Fitting a helical minibinder to Paracoccus RecA

How can a small protein grip a surface that offers so little grease? This site on the recombinase RecA from Paracoccus is rich in aspartates and threonines, with a few nonpolar side chains among them. A binder must cover those without stranding their polar neighbors away from water. All structures and binding effects here were computed, and none was tested experimentally.

The target sequence: MKIFVNSGSTATITATRDIVSGELVAEGALVGFAQADAAEGDLVAIVTEGVFQVDVLTATDVELGDVIYLDAGSLTTDATDTVRAGVAYSAGTSDGVTATVNVKINT

The starting binder, 63 residues long: MSREEIREIFREEFEEHGLGASPIELMRSWARKHPDASPEEVKEAIKILLEVVREMRREARSQ

Modelled complex:
């Protein structure tokens, strides 16, 4: 099929700042976990599919199905001035500052 | 505590430690120092923290 490119599980982006392996980054509406360290200007592969266990900045509990947002490299529950990262694939109890949540990205 | 006081606290932390400082650890530190903060005050502080990171990243890029 001439229009098929790949499965979409990874993407290659140009880093807009120094990033470290495992950091969640955004390219427009697309989010992904960096597979390697990259300096600003370097090409880096990001993982764009999957469910990942991460800490979410939230004063309140997270429920299965809640929308999770990426803001300035951190995950949060407030949509204001953010990029949609995905949805909570598990519930998570907040300790008053963070909740550990499984997040399905790009959904 | 006022929005401007919280903002200045976080800006000083990032100026001292750089933009590699962990936002989660900074929030945990702030919350420990303000044990009487309500969930709504913590929610606001999280917003302010992330606004500061965005602002300082923009400032660094324009240099």
């Amino acid at each position: 099929m001439k229009i098929f490119v790949n499965s979409g599980s990874t993407a290659t982006i140009t880093a807009t700042r120094d990033i470290v392996s495992g950091e969640l980054v955004a390219e427009g509406a697309l989010v992904g976990f960096a597979q390697a360290d990259a300096a600003e200007g370097d090409l880096v592969a990001i993982v764009t599919e999957g469910v990942f266990q991460v800490d979410v900045l939230t004063a309140t509990d997270v429920e299965l199905g809640d929308v999770i947002y990426l803001d300035a490299g951190s995950l949060t529950t407030d949509a204001t001035d953010t990029v949609r990262a995905g949805v909570a694939y598990s519930a998570g109890t907040s300790d008053g500052v963070t909740a550990t949540v499984n997040v399905k990205i790009n959904t | 505590m006022s929005r401007e006081e919280i903002r200045e606290i976080f800006r000083e932390e990032f100026e001292e430690h750089g933009l590699g400082a962990s936002p989660i650890e900074l929030m945990r530190s702030w919350a420990r120092k303000h044990p009487d903060a309500s969930p709504e005050e913590v929610k606001e502080a999280i917003k302010i923290l992330l606004e500061v990171v965005r602002e300082m990243r923009r400032e660094a890029r324009s240099q």

The binder faced the site with its second and third helices. Each round modified the current lead, initially this design, and was compared with it.

1. We began with I to V at position 46, K to H at 47 and L to G at 50. I46 had rested on target L57 and T58, K47 had paired with target D78, and L50 had covered target L57 and D71. The combination was predicted to diminish binding sharply. V46 lost T58, H47 traded the salt bridge for contact with target T80, and G50 only grazed the surface. Removing so much nonpolar bulk probably left the interface underfilled.

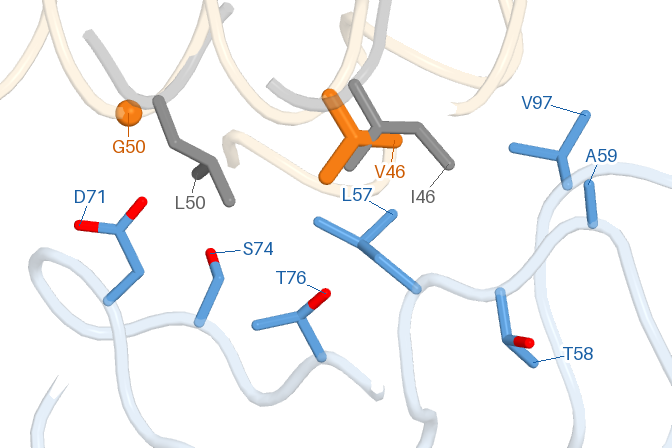
I to V at 46 and L to G at 50 near target L57, T58 and D71, with old side chains gray, new ones orange and target residues blue. Each close-up shows one of several predicted models, with close polar atoms joined by dashes; the description keeps to bonds found in a majority of the models.

2. Next came E to Q at position 51, which had no steady target contact, and V to K at 53, which had touched target A72. The pair came out ahead in the prediction and became the current lead. Q51 remained uninvolved, while K53 kept the packing and hydrogen-bonded to the A72 backbone, a bond binder R57 gave up. Lysine plausibly suited this loop by combining a nonpolar stem with a donor tip.

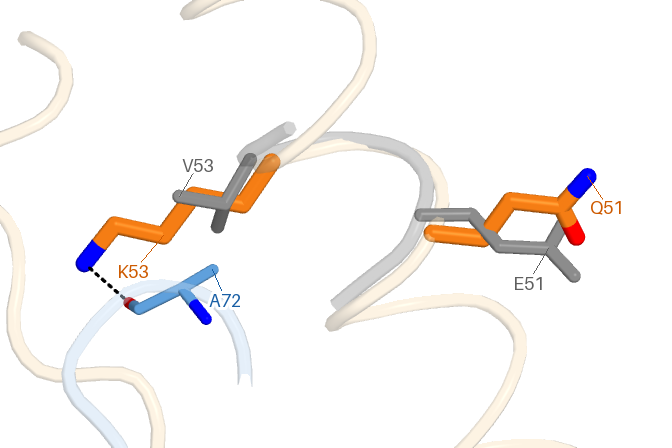
V to K at 53 and E to Q at 51, with target A72.

3. In helix 2, we had R to N at position 28 and A to F at 31. R28 had touched target V97 and hydrogen-bonded to target T98; A31 had skimmed V97. The replacements were predicted to be tolerated, leaving the lead unchanged. N28 lost the bond while F31 settled against V97. Either these effects offset each other or neither mattered much.

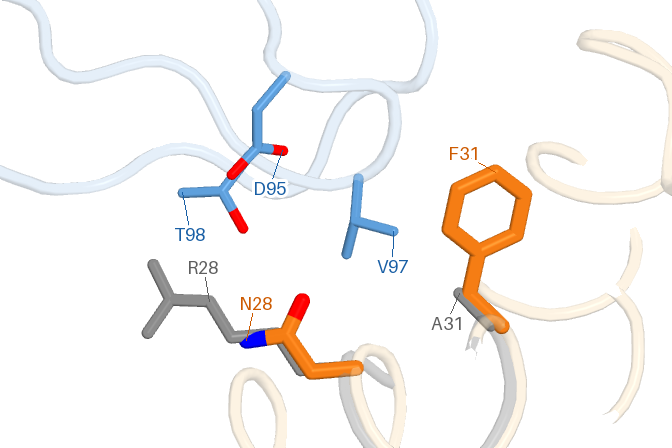
R to N at 28 and A to F at 31 beside target D95, V97 and T98.

4. This round combined M to F at position 27, R to Q at 28 and R to K at 57. M27 had lain against target L57 and V97, R28 against target V97 and T98, and R57 against target R17 and A72. The variant fell far behind in the prediction. No reliable bound arrangement emerged, so contacts could not explain the loss.

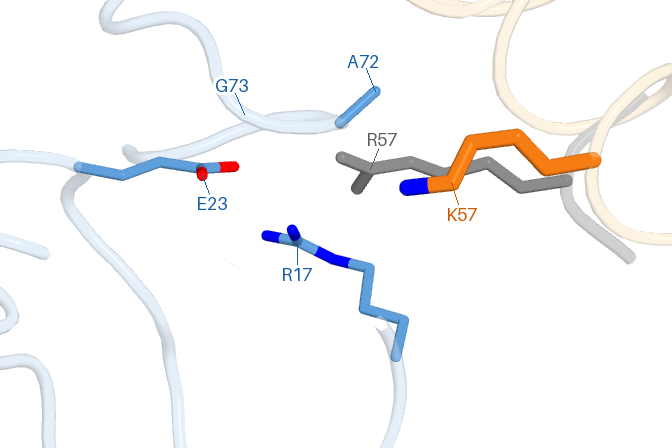
R to K at 57, with target R17, E23 and A72.

5. Then came A to I at position 31, which had brushed target V97, and L to I at 50, which had spanned target L57, D71 and T76. Together they were predicted to be very damaging. I31 still hardly reached V97, and I50 retained only L57. Isoleucine branches closer to the backbone than leucine, so shape may have mattered as much as greasiness.

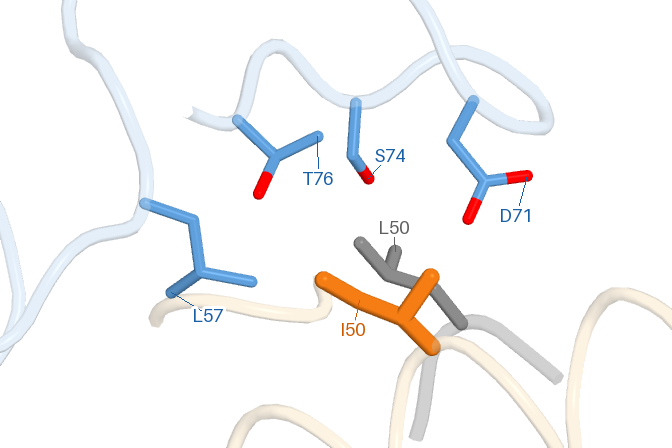
L to I at 50 among target L57, D71, S74 and T76.

6. The next replacements were A to E at position 31, V to L at 42 and R to F at 54. A31 had grazed target V97, V42 had touched target A59, and R54 had formed salt bridges with target D71 and D81. Predicted binding dropped steeply. E31 met V97, L42 shifted to target G96, and F54 lay on target T80 and D81. With binder K47 also losing its salt bridge, the acidic patch was probably left short of partners.

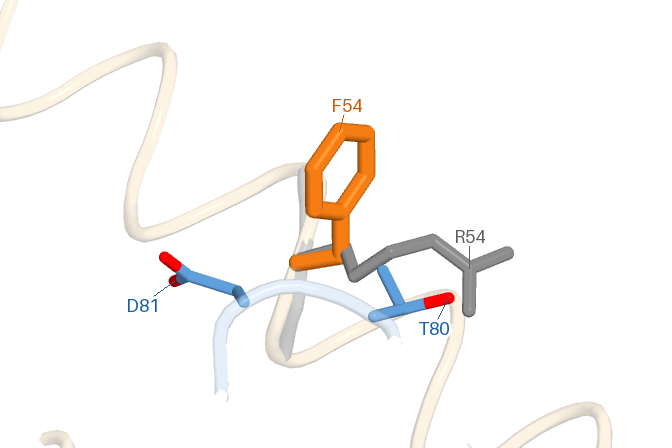
R to F at 54 near target T80 and D81, with the old binder laid onto the new pose.

7. Here the replacements were M to Q at position 27, which had covered target L57 and V97, and K to F at 53, which had bonded to the target A72 backbone. They came out far behind in the prediction. Both kept their packing partners, but the chemistry looked less suitable: Q27 put an amide against hydrocarbon, and F53 could not donate the hydrogen bond.

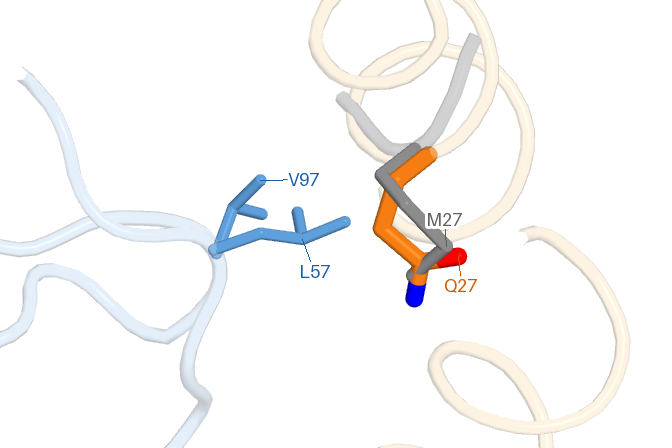
M to Q at 27 beside target L57 and V97.

8. Another round paired R to Y at position 28 with K to H at 47. R28 had contacted target V97 and T98, and K47 target D78. Predicted binding was essentially unchanged, and the lead stood. Y28 hydrogen-bonded to target D95 and T98, while H47 moved to target T80. The D78 salt bridge thus seemed dispensable here, pointing suspicion for round 1 toward positions 46 and 50.

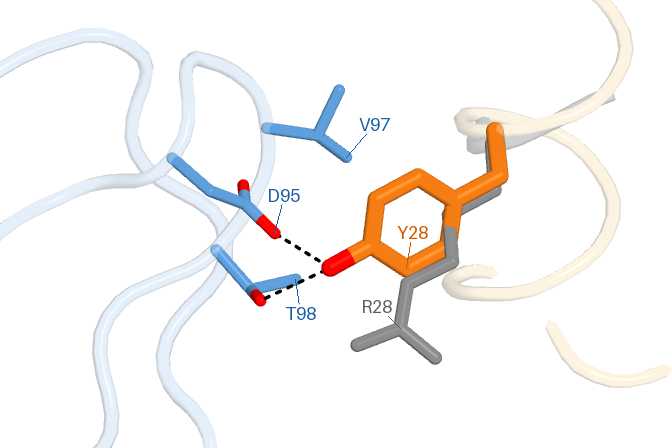
R to Y at 28, with target D95, V97 and T98.

9. We then had R to N at position 28, L to R at 50 and K to V at 53. The old residues had engaged, respectively, target V97 and T98, the surface around target L57, and target A72. The set was predicted to diminish binding severely, and it yielded no trustworthy docked structure. Since N28 had been tolerated in round 3, the other replacements were likelier causes.

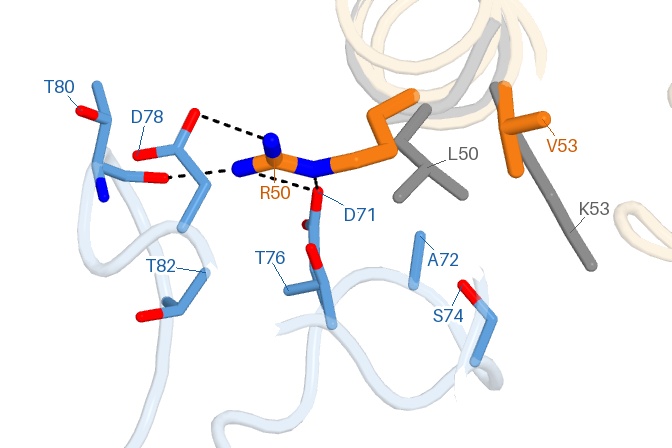
L to R at 50 and K to V at 53, with target D71, A72, S74 and T76.

10. Next were M to P at position 27, P to M at 39 and R to Q at 57. M27 had contacted target L57 and V97, P39 had skimmed target A59, and R57 had touched target R17 and A72. The prediction put this variant far behind. P27 kept only V97, M39 made just glancing contact, and Q57 retained both neighbors. Proline, lacking a backbone NH, may have disturbed helix 2.

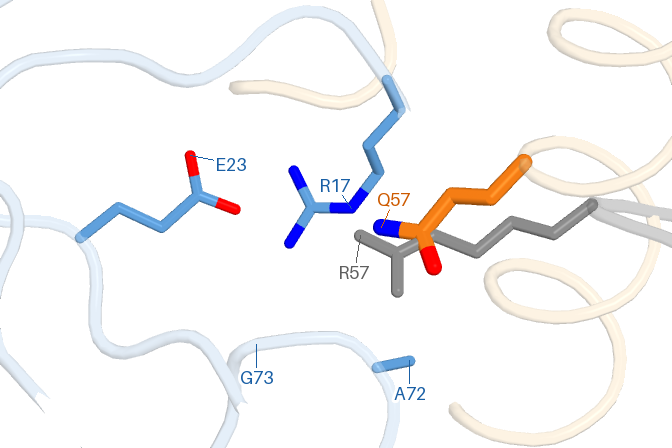
R to Q at 57 near target R17 and A72.

11. This round brought E to D at position 13, M to L at 27 and R to E at 57. E13 had no steady target partner, M27 had covered target L57 and V97, and R57 had sat beside the like-charged target R17. The trio was predicted to boost binding and became the current lead. D13 stayed uninvolved, L27 touched V97, and E57 barely reached target A72. Relieving charge repulsion may have helped, although Q57 had also removed that charge without rescuing round 10.

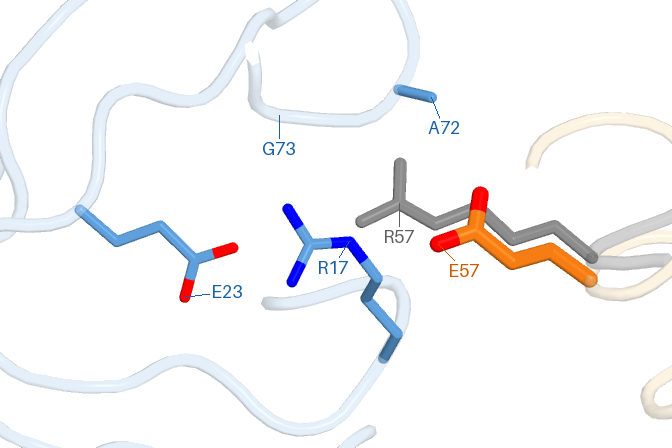
R to E at 57, with target R17, E23 and A72.

12. We moved to I to R at position 24 and R to H at 61. I24 had rested on target D55, L57 and T98; R61 had bonded to the target T16 backbone and paired with target E40. The result came out about level in the prediction and was not kept. R24 preserved the packing and added a salt bridge to D55, while H61 largely let go. Gain and loss may have canceled.

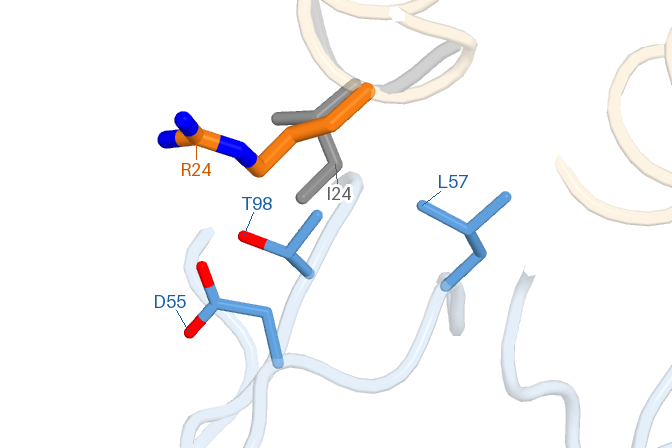
I to R at 24 among target D55, L57 and T98.

13. Two reversions followed: L to M at position 27, which had touched target V97, and K to V at 53, which had bonded to target A72. They were predicted to diminish binding. M27 reached both target L57 and V97, whereas V53 kept its packing but lost the hydrogen bond. That supported a role for lysine, without excluding a preference for leucine at 27.

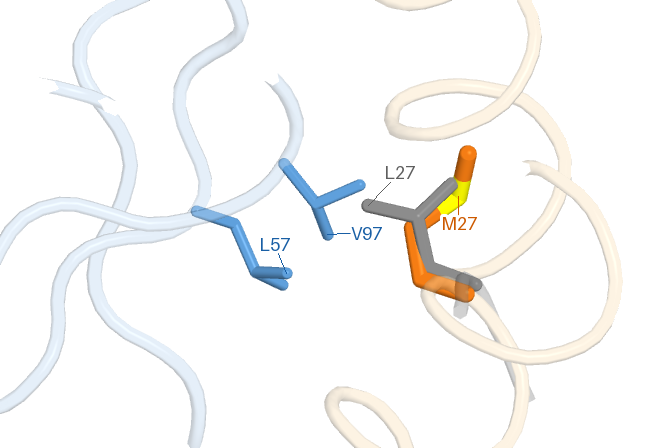
L to M at 27 against target L57 and V97.

14. Then came E to R at position 8, W to F at 30 and K to Q at 43. Only K43 had approached the target consistently, grazing its A59 and T60. The set was predicted to be advantageous and became the current lead. R8 and F30 made no steady contact, but Q43 hydrogen-bonded to target T58, T77 and the A59 backbone. An amide both donates and accepts, which suits threonine hydroxyls. It was the likeliest contributor, though never tested alone.

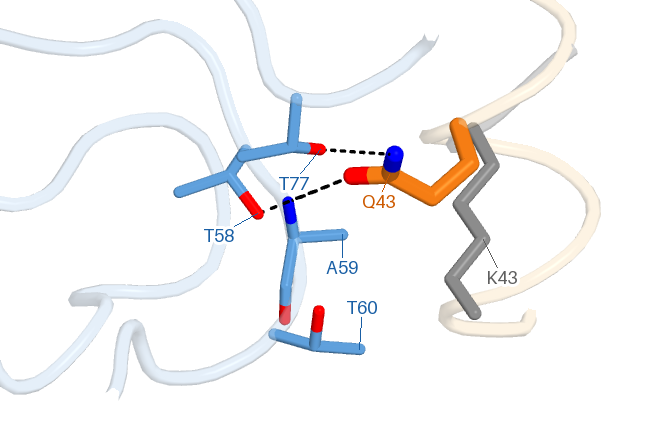
K to Q at 43, with target T58, A59, T60 and T77.

15. The next round combined P to K at position 23, R to N at 28 and R to Q at 54. P23 had brushed target L57 and S74, while R28 now paired with target D95 and R54 with target D71. The variant came out behind in the prediction. K23 bonded to S74, but both arginine salt bridges vanished, as did binder K53's bond to target A72. Binder K47 switched from target D78 to D71, apparently too little compensation.

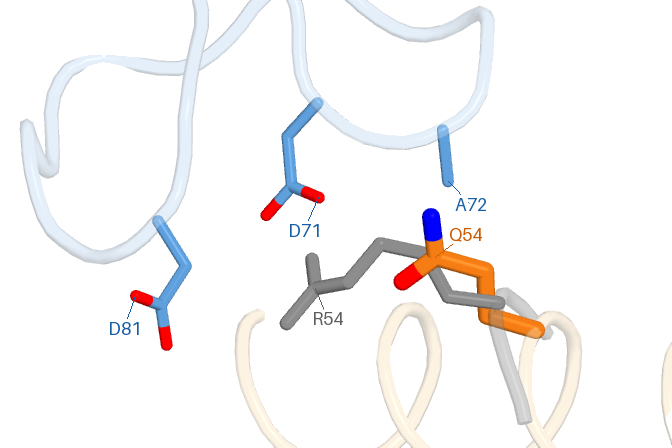
R to Q at 54 near target D71, A72 and D81.

16. We next had A to G at position 31, Q to K at 43 and L to H at 50. A31 had skimmed target V97, Q43 had bonded to target T58, A59 and T77, and L50 had covered target L57, D71 and T76. The prediction was for heavily diminished binding. G31 and K43 hardly touched the target. H50 bonded to target D71 and S74 but left L57, suggesting that polar contacts could not replace the lost packing and amide network.

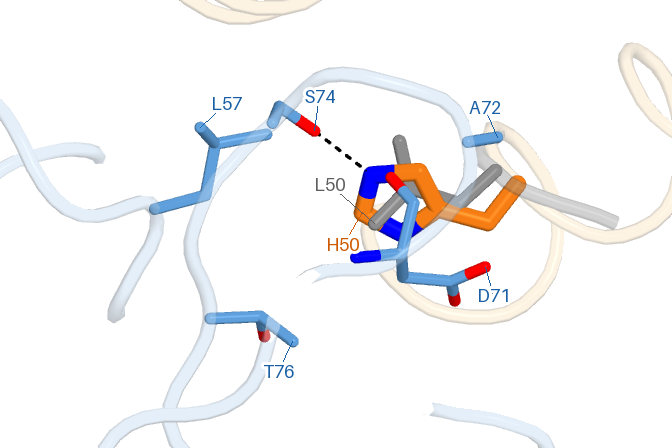
L to H at 50 among target L57, D71, S74 and T76.

17. This round joined V to F at position 42, Q to K at 43 and L to A at 50. V42 had touched target A59, Q43 the target threonines, and L50 the patch around target L57. The combination was predicted to be highly damaging. F42 added target V97, but K43 only grazed target D78 and A50 kept just target D71. Extra bulk at 42 apparently could not offset those losses.

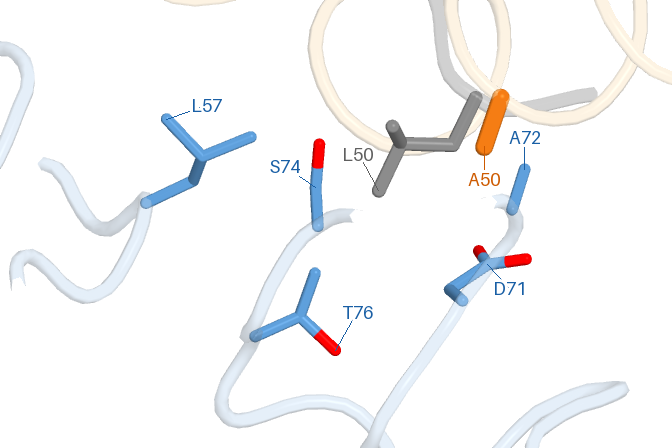
L to A at 50, with target L57, D71 and T76.

The best design was the lead from round 14, which also carried the replacements of rounds 2 and 11. It came out far ahead of the start in the prediction, with a confidently modeled interface.

Its sequence: MSREEIRRIFREDFEEHGLGASPIELLRSFARKHPDASPEEVQEAIKILLQVKREMEREARSQ

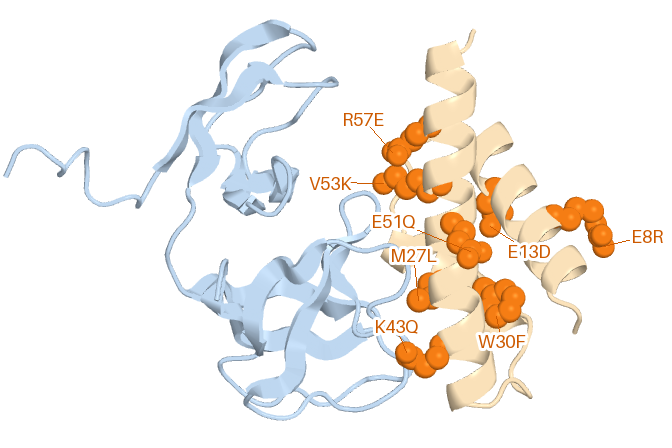
The final complex, with the target pale blue, the binder pale orange and side chains that differ from the start as orange spheres.

What did this target want? The predictions favored nonpolar cover for target L57, V97 and A59, supplied in the final model by binder L27, V42, I46 and L50. Every variant that replaced L50 fell far behind, although each carried other replacements too. Around that core, they favored glutamine at binder position 43 for the target threonines, lysine at 53 for the target A72 backbone, and arginine at 54 for target D71. Binder positions 24, 28 and 47 made contacts but accepted alternatives. The predictions argued against shrinking or reshaping position 50, putting polar residues or proline in the core, and, more tentatively, keeping a positive charge at 57 beside target R17.